User: The target is a bacterial Fido domain-containing protein: MWKWAGEYRTTERNIGVAPYQIPVKLKTLFDDVKFWMENHTFPNLEIAVRLHHRLVLIHPFPNGNGRISRLMADLLMQQLGEPRLYWGDASLNDITDLRKKYIDALHPADSGDYTELIKFVTT

The starting minibinder, 86 residues long, is: QPPSESFKRALLIALDPGDDDDEDAAGTEEEQRLAFHPNVNVKEMSVAEFEMVIEKLKEKMSPEVREIMSKMLEILEARLARKKAQ

Structure prediction before any mutation:
Amino acid sequence: MWKWAGEYRTTERNIGVAPYQIPVKLKTLFDDVKFWMENHTFPNLEIAVRLHHRLVLIHPFPNGNGRISRLMADLLMQQLGEPRLYWGDASLNDITDLRKKYIDALHPADSGDYTELIKFVTT
Amino acid sequence: QPPSESFKRALLIALDPGDDDDEDAAGTEEEQRLAFHPNVNVKEMSVAEFEMVIEKLKEKMSPEVREIMSKMLEILEARLARKKAQ
């Protein structure tokens, strides 16, 4: 069993929700975003940051989820008339450091604390 | 005349979907930076460029995913409609 055709593997990393949950999770997210915008539940910046983070967690595409999630947040900020986001300062750090800072900022958002992620996209 | 940097970045994201588990690990360091930094300013893009990015994003989605993501696409298309009105 541990050797199928010479190896075993996990079909996919534990990234995102189970595939059958993707439609319902996306619908809930977009309904939430609409509700937050209509009711001013959060500042516009936080709405965009929450959209990005929830999309990363849902992982709805085979590839490009981080890139698409960051793009969607940028486009939402433009629609809301807000200043653009910054996804790190690449001129000061190599890409490995930038990725580490980004991942470190994402983790607190998993438990509802967006402070570090908001700081990451505004500095 | 030349494509805006925002269009080039948005199009790269739409067409070059890297591996999300290692999204920043493939390619040269410069290619990794471009894939990580979308920094798209819609005001820098022409209407035609914005329309092309939206169409490429839609092509990335299956018909079923496209239908489910319709509210997100509506957000993008509402932005496009506002841009056209200007």

What is the site like?

Advisor: The target offers hydrophobic helix residues such as Ile68, Leu71 and Leu75, polar ones including Arg67, Arg70 and Gln78, and loops bearing Phe61 and Trp87. Every structure and outcome here is computed, not measured.

User: Taking the start as the reference, do the binder edits Asp16→Leu, Ile68→Gly and Lys71→Gly hold the target more firmly?

Advisor: The start has no reliable placement, so its contacts are unknown. The mutant is predicted to hold far more firmly and becomes the reference. Its Leu16 makes a backbone hydrogen bond to target Arg67, and both glycines graze target Phe30. Smaller side chains may let helix 4 settle, but no edit is tested alone.

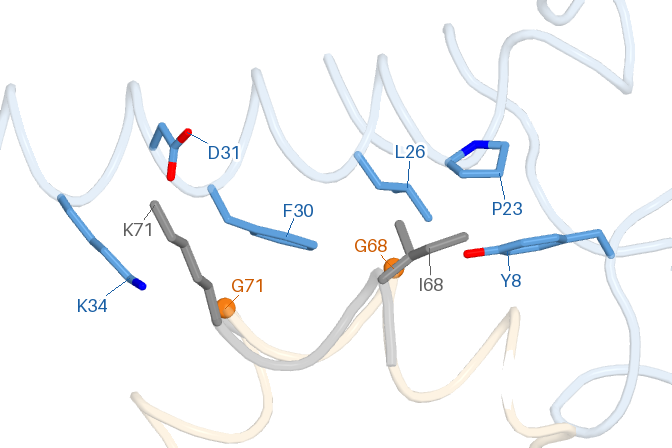
Ile68→Gly and Lys71→Gly, with old side chains gray, new residues orange, and target residues including Leu26, Phe30 and Lys34 blue. The close-ups each come from a single predicted structure, whose polar contacts are dashed; only those that persist from model to model count as bonds in the text.

User: Is the Leu15→Met mutant a better binder?

Advisor: Leu15 rests against target Trp2. The mutant is a far better predicted binder and becomes the reference. Methionine only brushes target Arg67, while binder Ile13 gains packing with target Ile68 and Leu71. Some other contacts disappear, and the benefit may be indirect.

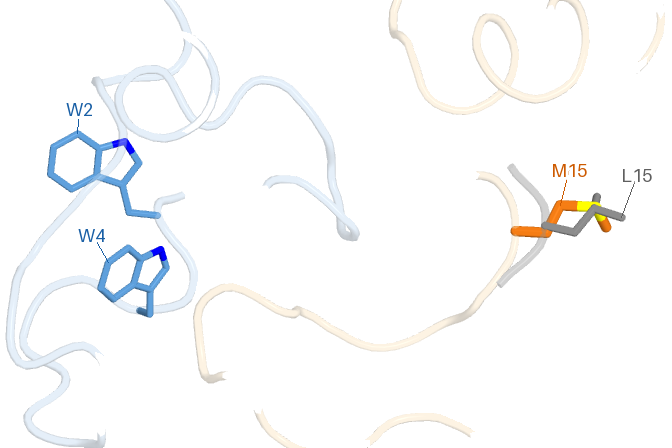
Leu15→Met with target Trp2 and Trp4.

User: Does Met61→Gln bind more tightly?

Advisor: Met61 lies against target Phe61. Modelled binding is far less tight. Glutamine still meets that ring, but the binder shifts and its Ile13 loses packing. A polar amide probably suits this aromatic surface less well.

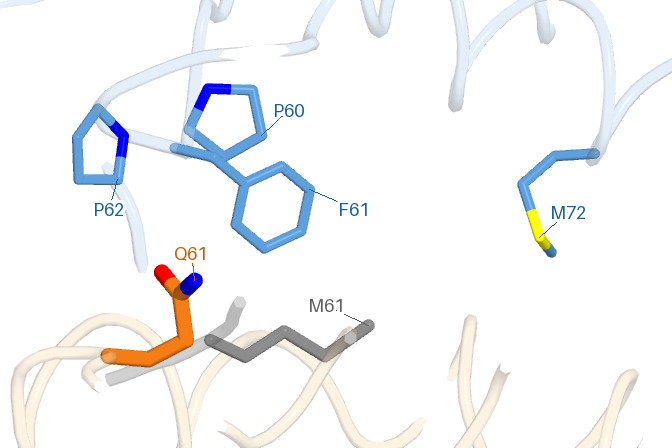
Met61→Gln with target Pro60, Phe61 and Pro62.

User: What does Ile75→Val do to affinity?

Advisor: Ile75 contacts target Gln79. Predicted affinity is about unchanged, so the reference stays. Valine keeps the contact, suggesting the extra carbon is dispensable.

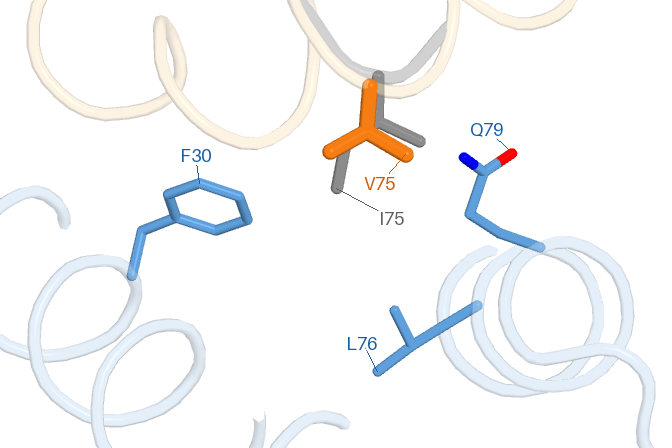
Ile75→Val with target Phe30, Leu76 and Gln79.

User: Would Asp19→Ser strengthen the grip?

Advisor: Asp19, in a loop, skims target His59 and Asn63. The predicted grip weakens sharply. Serine still grazes Asn63, but the binder moves and its Ile13 loses packing. Such faint local contacts don't explain the drop.

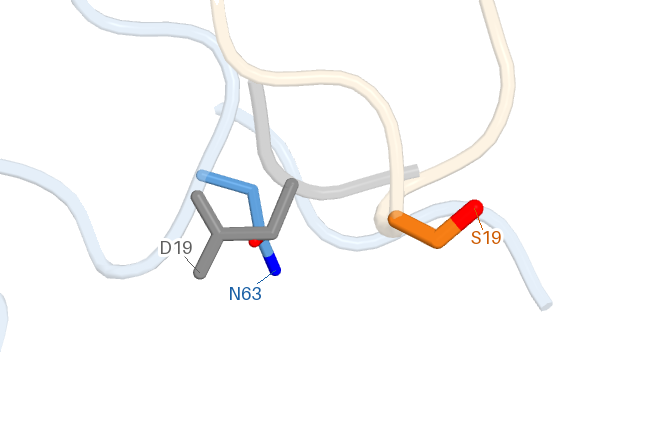
Asp19→Ser near target Asn63, with the old binder overlaid on the new pose.

User: Does His37→Glu leave the target more firmly bound?

Advisor: This loop histidine leans on target Tyr86 and Trp87. Computed binding is much less firm. Glutamate finds no stable partner, and in the shifted binder Phe36 and Pro38 lose contacts with target Arg70. A carboxylate likely replaces a ring poorly beside aromatics.

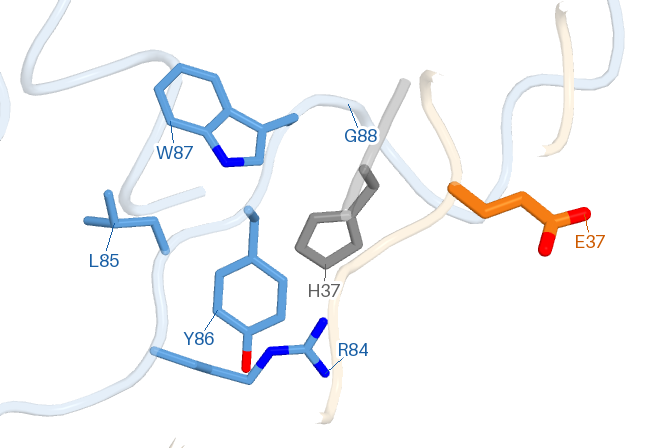
His37→Glu with target Arg84, Tyr86 and Trp87.

User: Does Val42→Thr make a better binder?

Advisor: Val42, also in a loop, has a backbone hydrogen bond to target Gln78. The prediction is a far poorer binder. Threonine merely touches Gln78, the pose changes, and binder Pro38 leaves target Leu71. As the sizes are similar, added polarity may unsettle the loop.

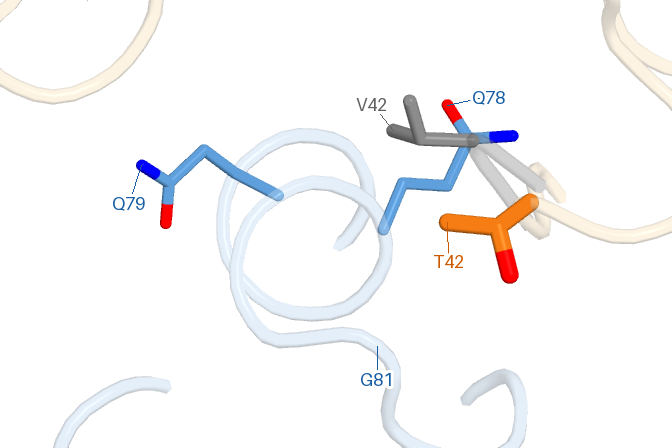
Val42→Thr near target Gln78 and Gln79, with the old binder overlaid on the new pose.

User: Does the Asp19→Tyr mutant bind more tightly?

Advisor: Asp19 lightly touches target His59 and Asn63. The mutant is expected to bind far less tightly. Tyrosine only brushes Asn63, and the binder repositions, parting its Phe36 from target Ile95. Again, local contacts offer no clear cause.

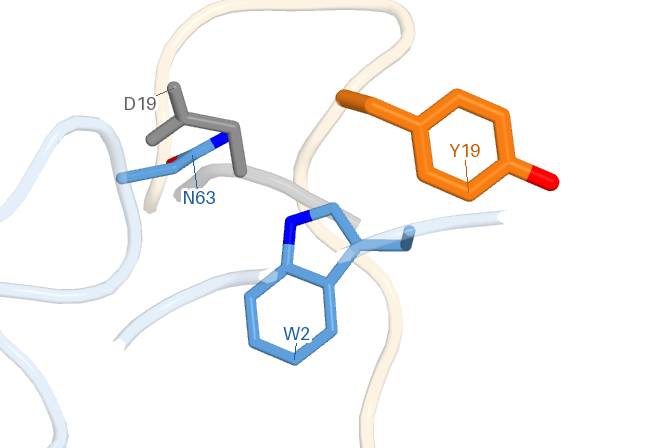
Asp19→Tyr near target Trp2 and Asn63, with the old binder overlaid on the new pose.

User: Tell me what Lys60→Asn does to affinity.

Advisor: From helix 3, Lys60 packs against target Phe61 and Ile68 and hydrogen-bonds to target Asn63, though near the target's positive Arg67. The edit greatly lowers predicted affinity. Asparagine meets target Trp2 in an altered pose, probably lacking the reach to combine that packing and bonding.

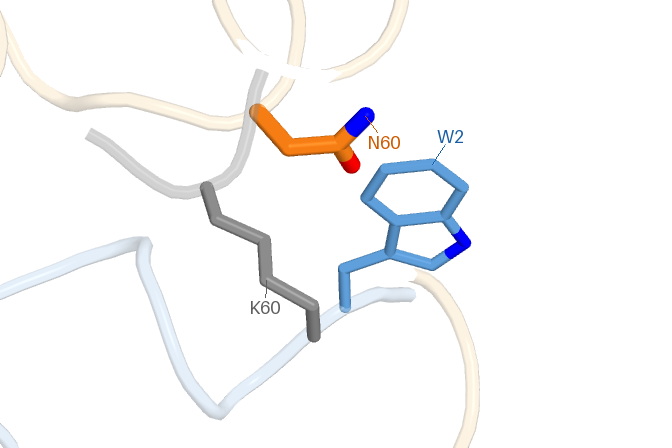
Lys60→Asn near target Trp2, with the old binder overlaid on the new pose.

User: Would Arg79→Met strengthen the hold?

Advisor: Arg79, on helix 4, hardly reaches target Gln78 and Gln79. The modelled hold strengthens, making this the reference. Methionine packs against both and target Leu75, plausibly because an uncharged, flexible chain suits that partly hydrophobic surface.

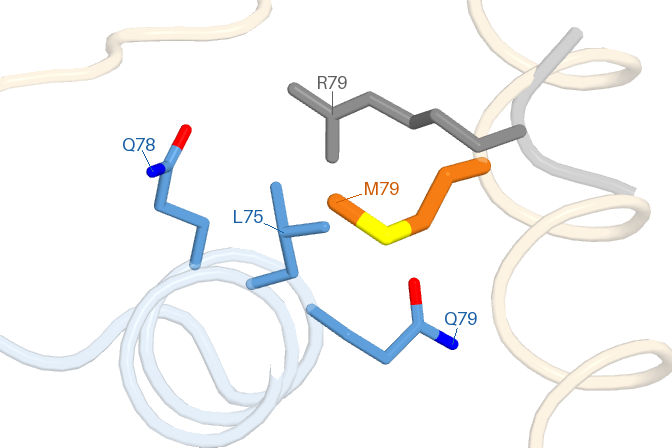
Arg79→Met with target Leu75, Gln78 and Gln79.

User: Is the target held more firmly with Gln32→Asp?

Advisor: Gln32, on helix 2, grazes target Ile95 and Arg99. Predicted binding is about as firm, and the reference stands. Aspartate is equally peripheral, forming no salt bridge with that arginine.

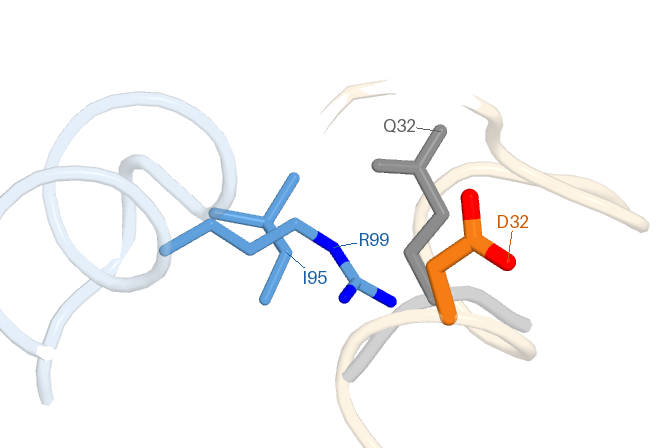
Gln32→Asp with target Ile95 and Arg99.

User: Is the Ala14→Ile mutant a better binder?

Advisor: Ala14, on helix 1, has no consistent target contact. The mutant is the better predicted binder and becomes the reference. Isoleucine reaches target Leu71, likely extending the hydrophobic interface. Binder Gly18 also gains a backbone hydrogen bond to target Arg67, while binder Asp20 bonds with target Arg70 and Arg99.

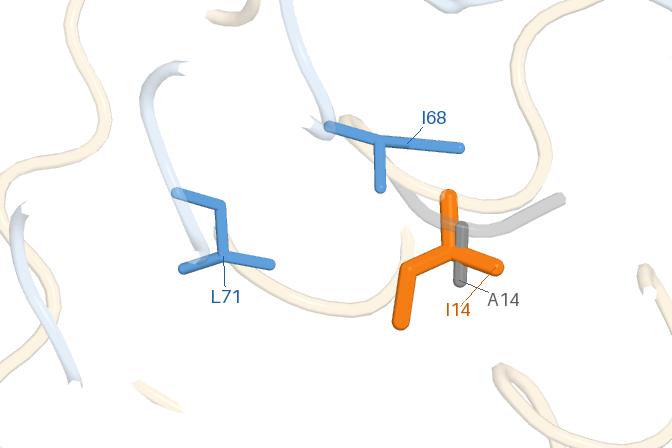
Ala14→Ile with target Ile68 and Leu71.

User: Do Ile14→Val, Asp20→Gly and Arg33→Ile together tighten binding?

Advisor: Ile14 touches target Leu71, Asp20 forms a salt bridge with target Arg70 and a backbone bond with Arg99, and Arg33 meets target Asn93. Computed binding is about as tight, so none is kept. Valine's contact is lighter and glycine loses the bridge, while Ile33 adds target Ile95. Losses and gains may cancel.

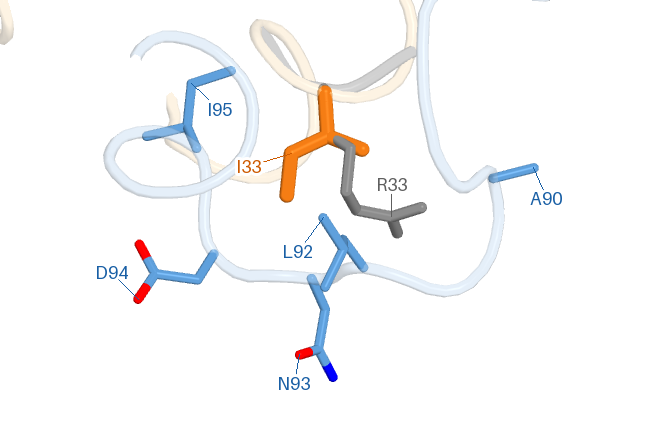
Arg33→Ile with target Asn93, Asp94 and Ile95.

User: What do Glu29→Lys, Gln32→Ile and Ile75→Thr do to affinity?

Advisor: Glu29 lies on target Ile95 near the target's like-charged Asp94, Gln32 skims target Ile95 and Arg99, and Ile75 meets target Gln79. Predicted affinity is essentially unchanged, and the reference stays. Lys29 has no lasting contact, Ile32 brushes target Ile95, and Thr75 retains target Gln79. Lost packing might offset any relief from repulsion.

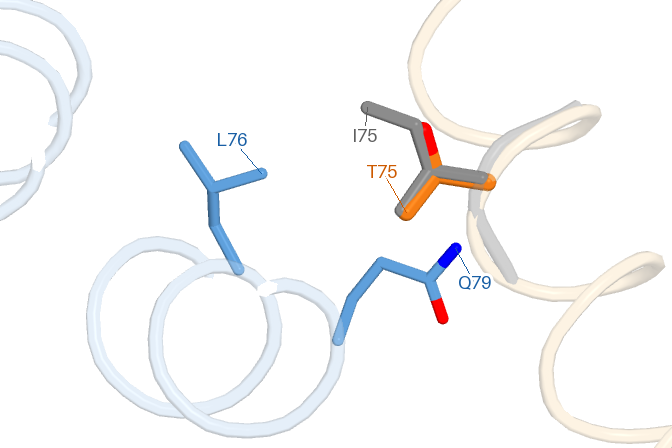
Ile75→Thr with target Leu76 and Gln79.

User: Would Asp20→Glu strengthen the grip?

Advisor: This loop aspartate bonds with target Arg70 and Arg99. The modelled grip stays roughly where it was, so aspartate remains. Glutamate keeps both links, touches target Gly66 and hydrogen-bonds to target Arg67's backbone. Ordering a longer side chain may cost what those contacts provide.

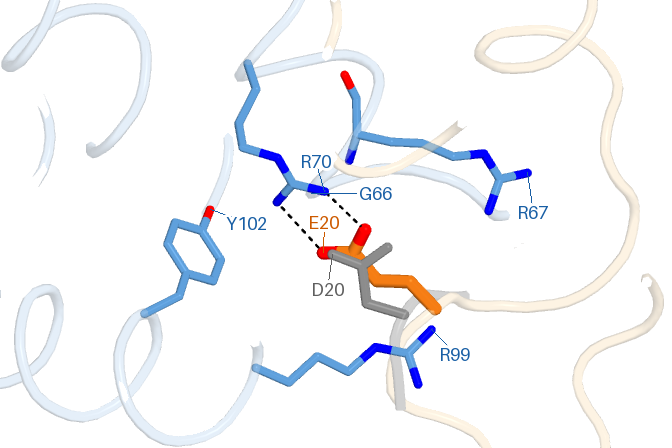
Asp20→Glu with target Gly66, Arg67, Arg70 and Arg99.

User: Does Asp19→Arg hold the target more firmly?

Advisor: Asp19 now sits against target Asn63 and Gly64 and hydrogen-bonds to target Asn65's backbone. The predicted hold is about as firm, and the reference stays. Arginine only skims target Asn63, and binder Gly18 and Asp20 lose their bonds, while binder Glu23 gains one to target Gly66. The reference has changed since serine and tyrosine were tried, which might explain the tolerance.

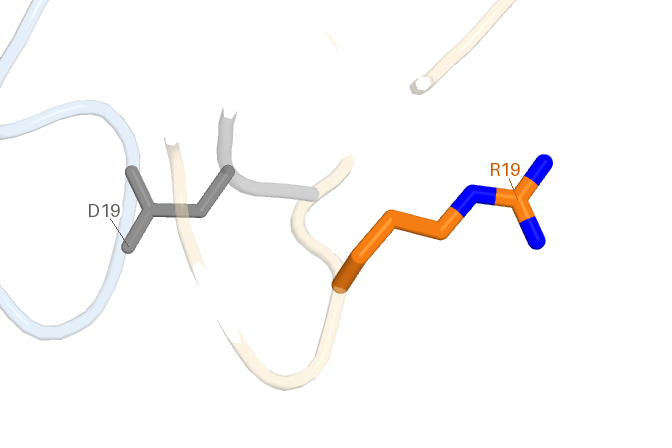
Asp19→Arg, with the old binder overlaid on the new pose and no target residue near enough to draw.

User: Do Ile13→Trp, Gln32→Trp and Ile75→Asn make a better binder?

Advisor: Ile13 nestles against target Arg67, Ile68 and Leu71, Gln32 grazes target Ile95 and Arg99, and Ile75 contacts target Gln79. The mutant is a far poorer predicted binder. Trp13 trades target Ile68 for Arg70, Trp32 rests on target Ile95, and Asn75 keeps target Gln79. Binder Phe36 loses target Ile95, and binder Arg82 its bond to target Gln79. Crowding by tryptophan is plausible, but no single edit can be blamed.

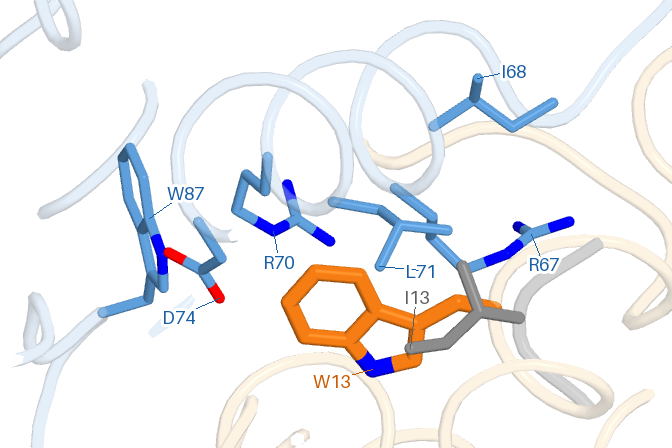
Ile13→Trp with target Arg67, Ile68, Arg70 and Leu71.

User: Which design ranks highest overall?

Advisor: The one carrying Ala14→Ile, Leu15→Met, Asp16→Leu, Ile68→Gly, Lys71→Gly and Arg79→Met, which has a confidently modelled interface and is predicted to bind far better than the start.

Its sequence is: QPPSESFKRALLIIMLPGDDDDEDAAGTEEEQRLAFHPNVNVKEMSVAEFEMVIEKLKEKMSPEVREGMSGMLEILEAMLARKKAQ

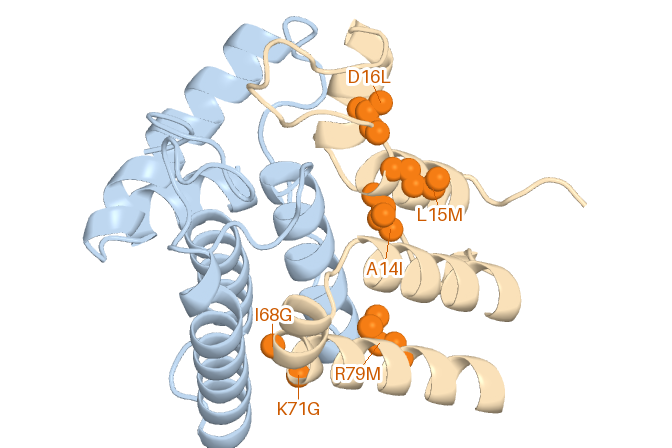
The final complex, with the target pale blue, the binder pale orange, and side chains differing from the start as orange spheres.

User: What does this target want from a binder?

Advisor: The predictions favor medium-sized hydrophobic side chains: isoleucines at binder positions 13 and 14 over target Leu71, methionine at 61 against target Phe61, and methionine at 79 against target Leu75. In the binder they also favor Met15 and, as a group, Leu16, Gly68 and Gly71.

Binder residues 36 to 42 form another anchor, with Phe36 and Pro38 against target Arg70 and Trp87, histidine preferred at 37 and valine at 42. Backbone hydrogen bonds engage target Arg67, Arg70 and Gln78, while binder Lys60 supplies both reach and a polar tip.

Binder positions 20, 29, 32, 33 and 75 tolerate some changes without predicted gain. The predictions argue against glutamate at 37, threonine at 42, asparagine at 60, glutamine at 61, and the combination of tryptophans at 13 and 32 with asparagine at 75. Aspartate is the safest choice at 19, where serine and tyrosine fare badly despite making little contact.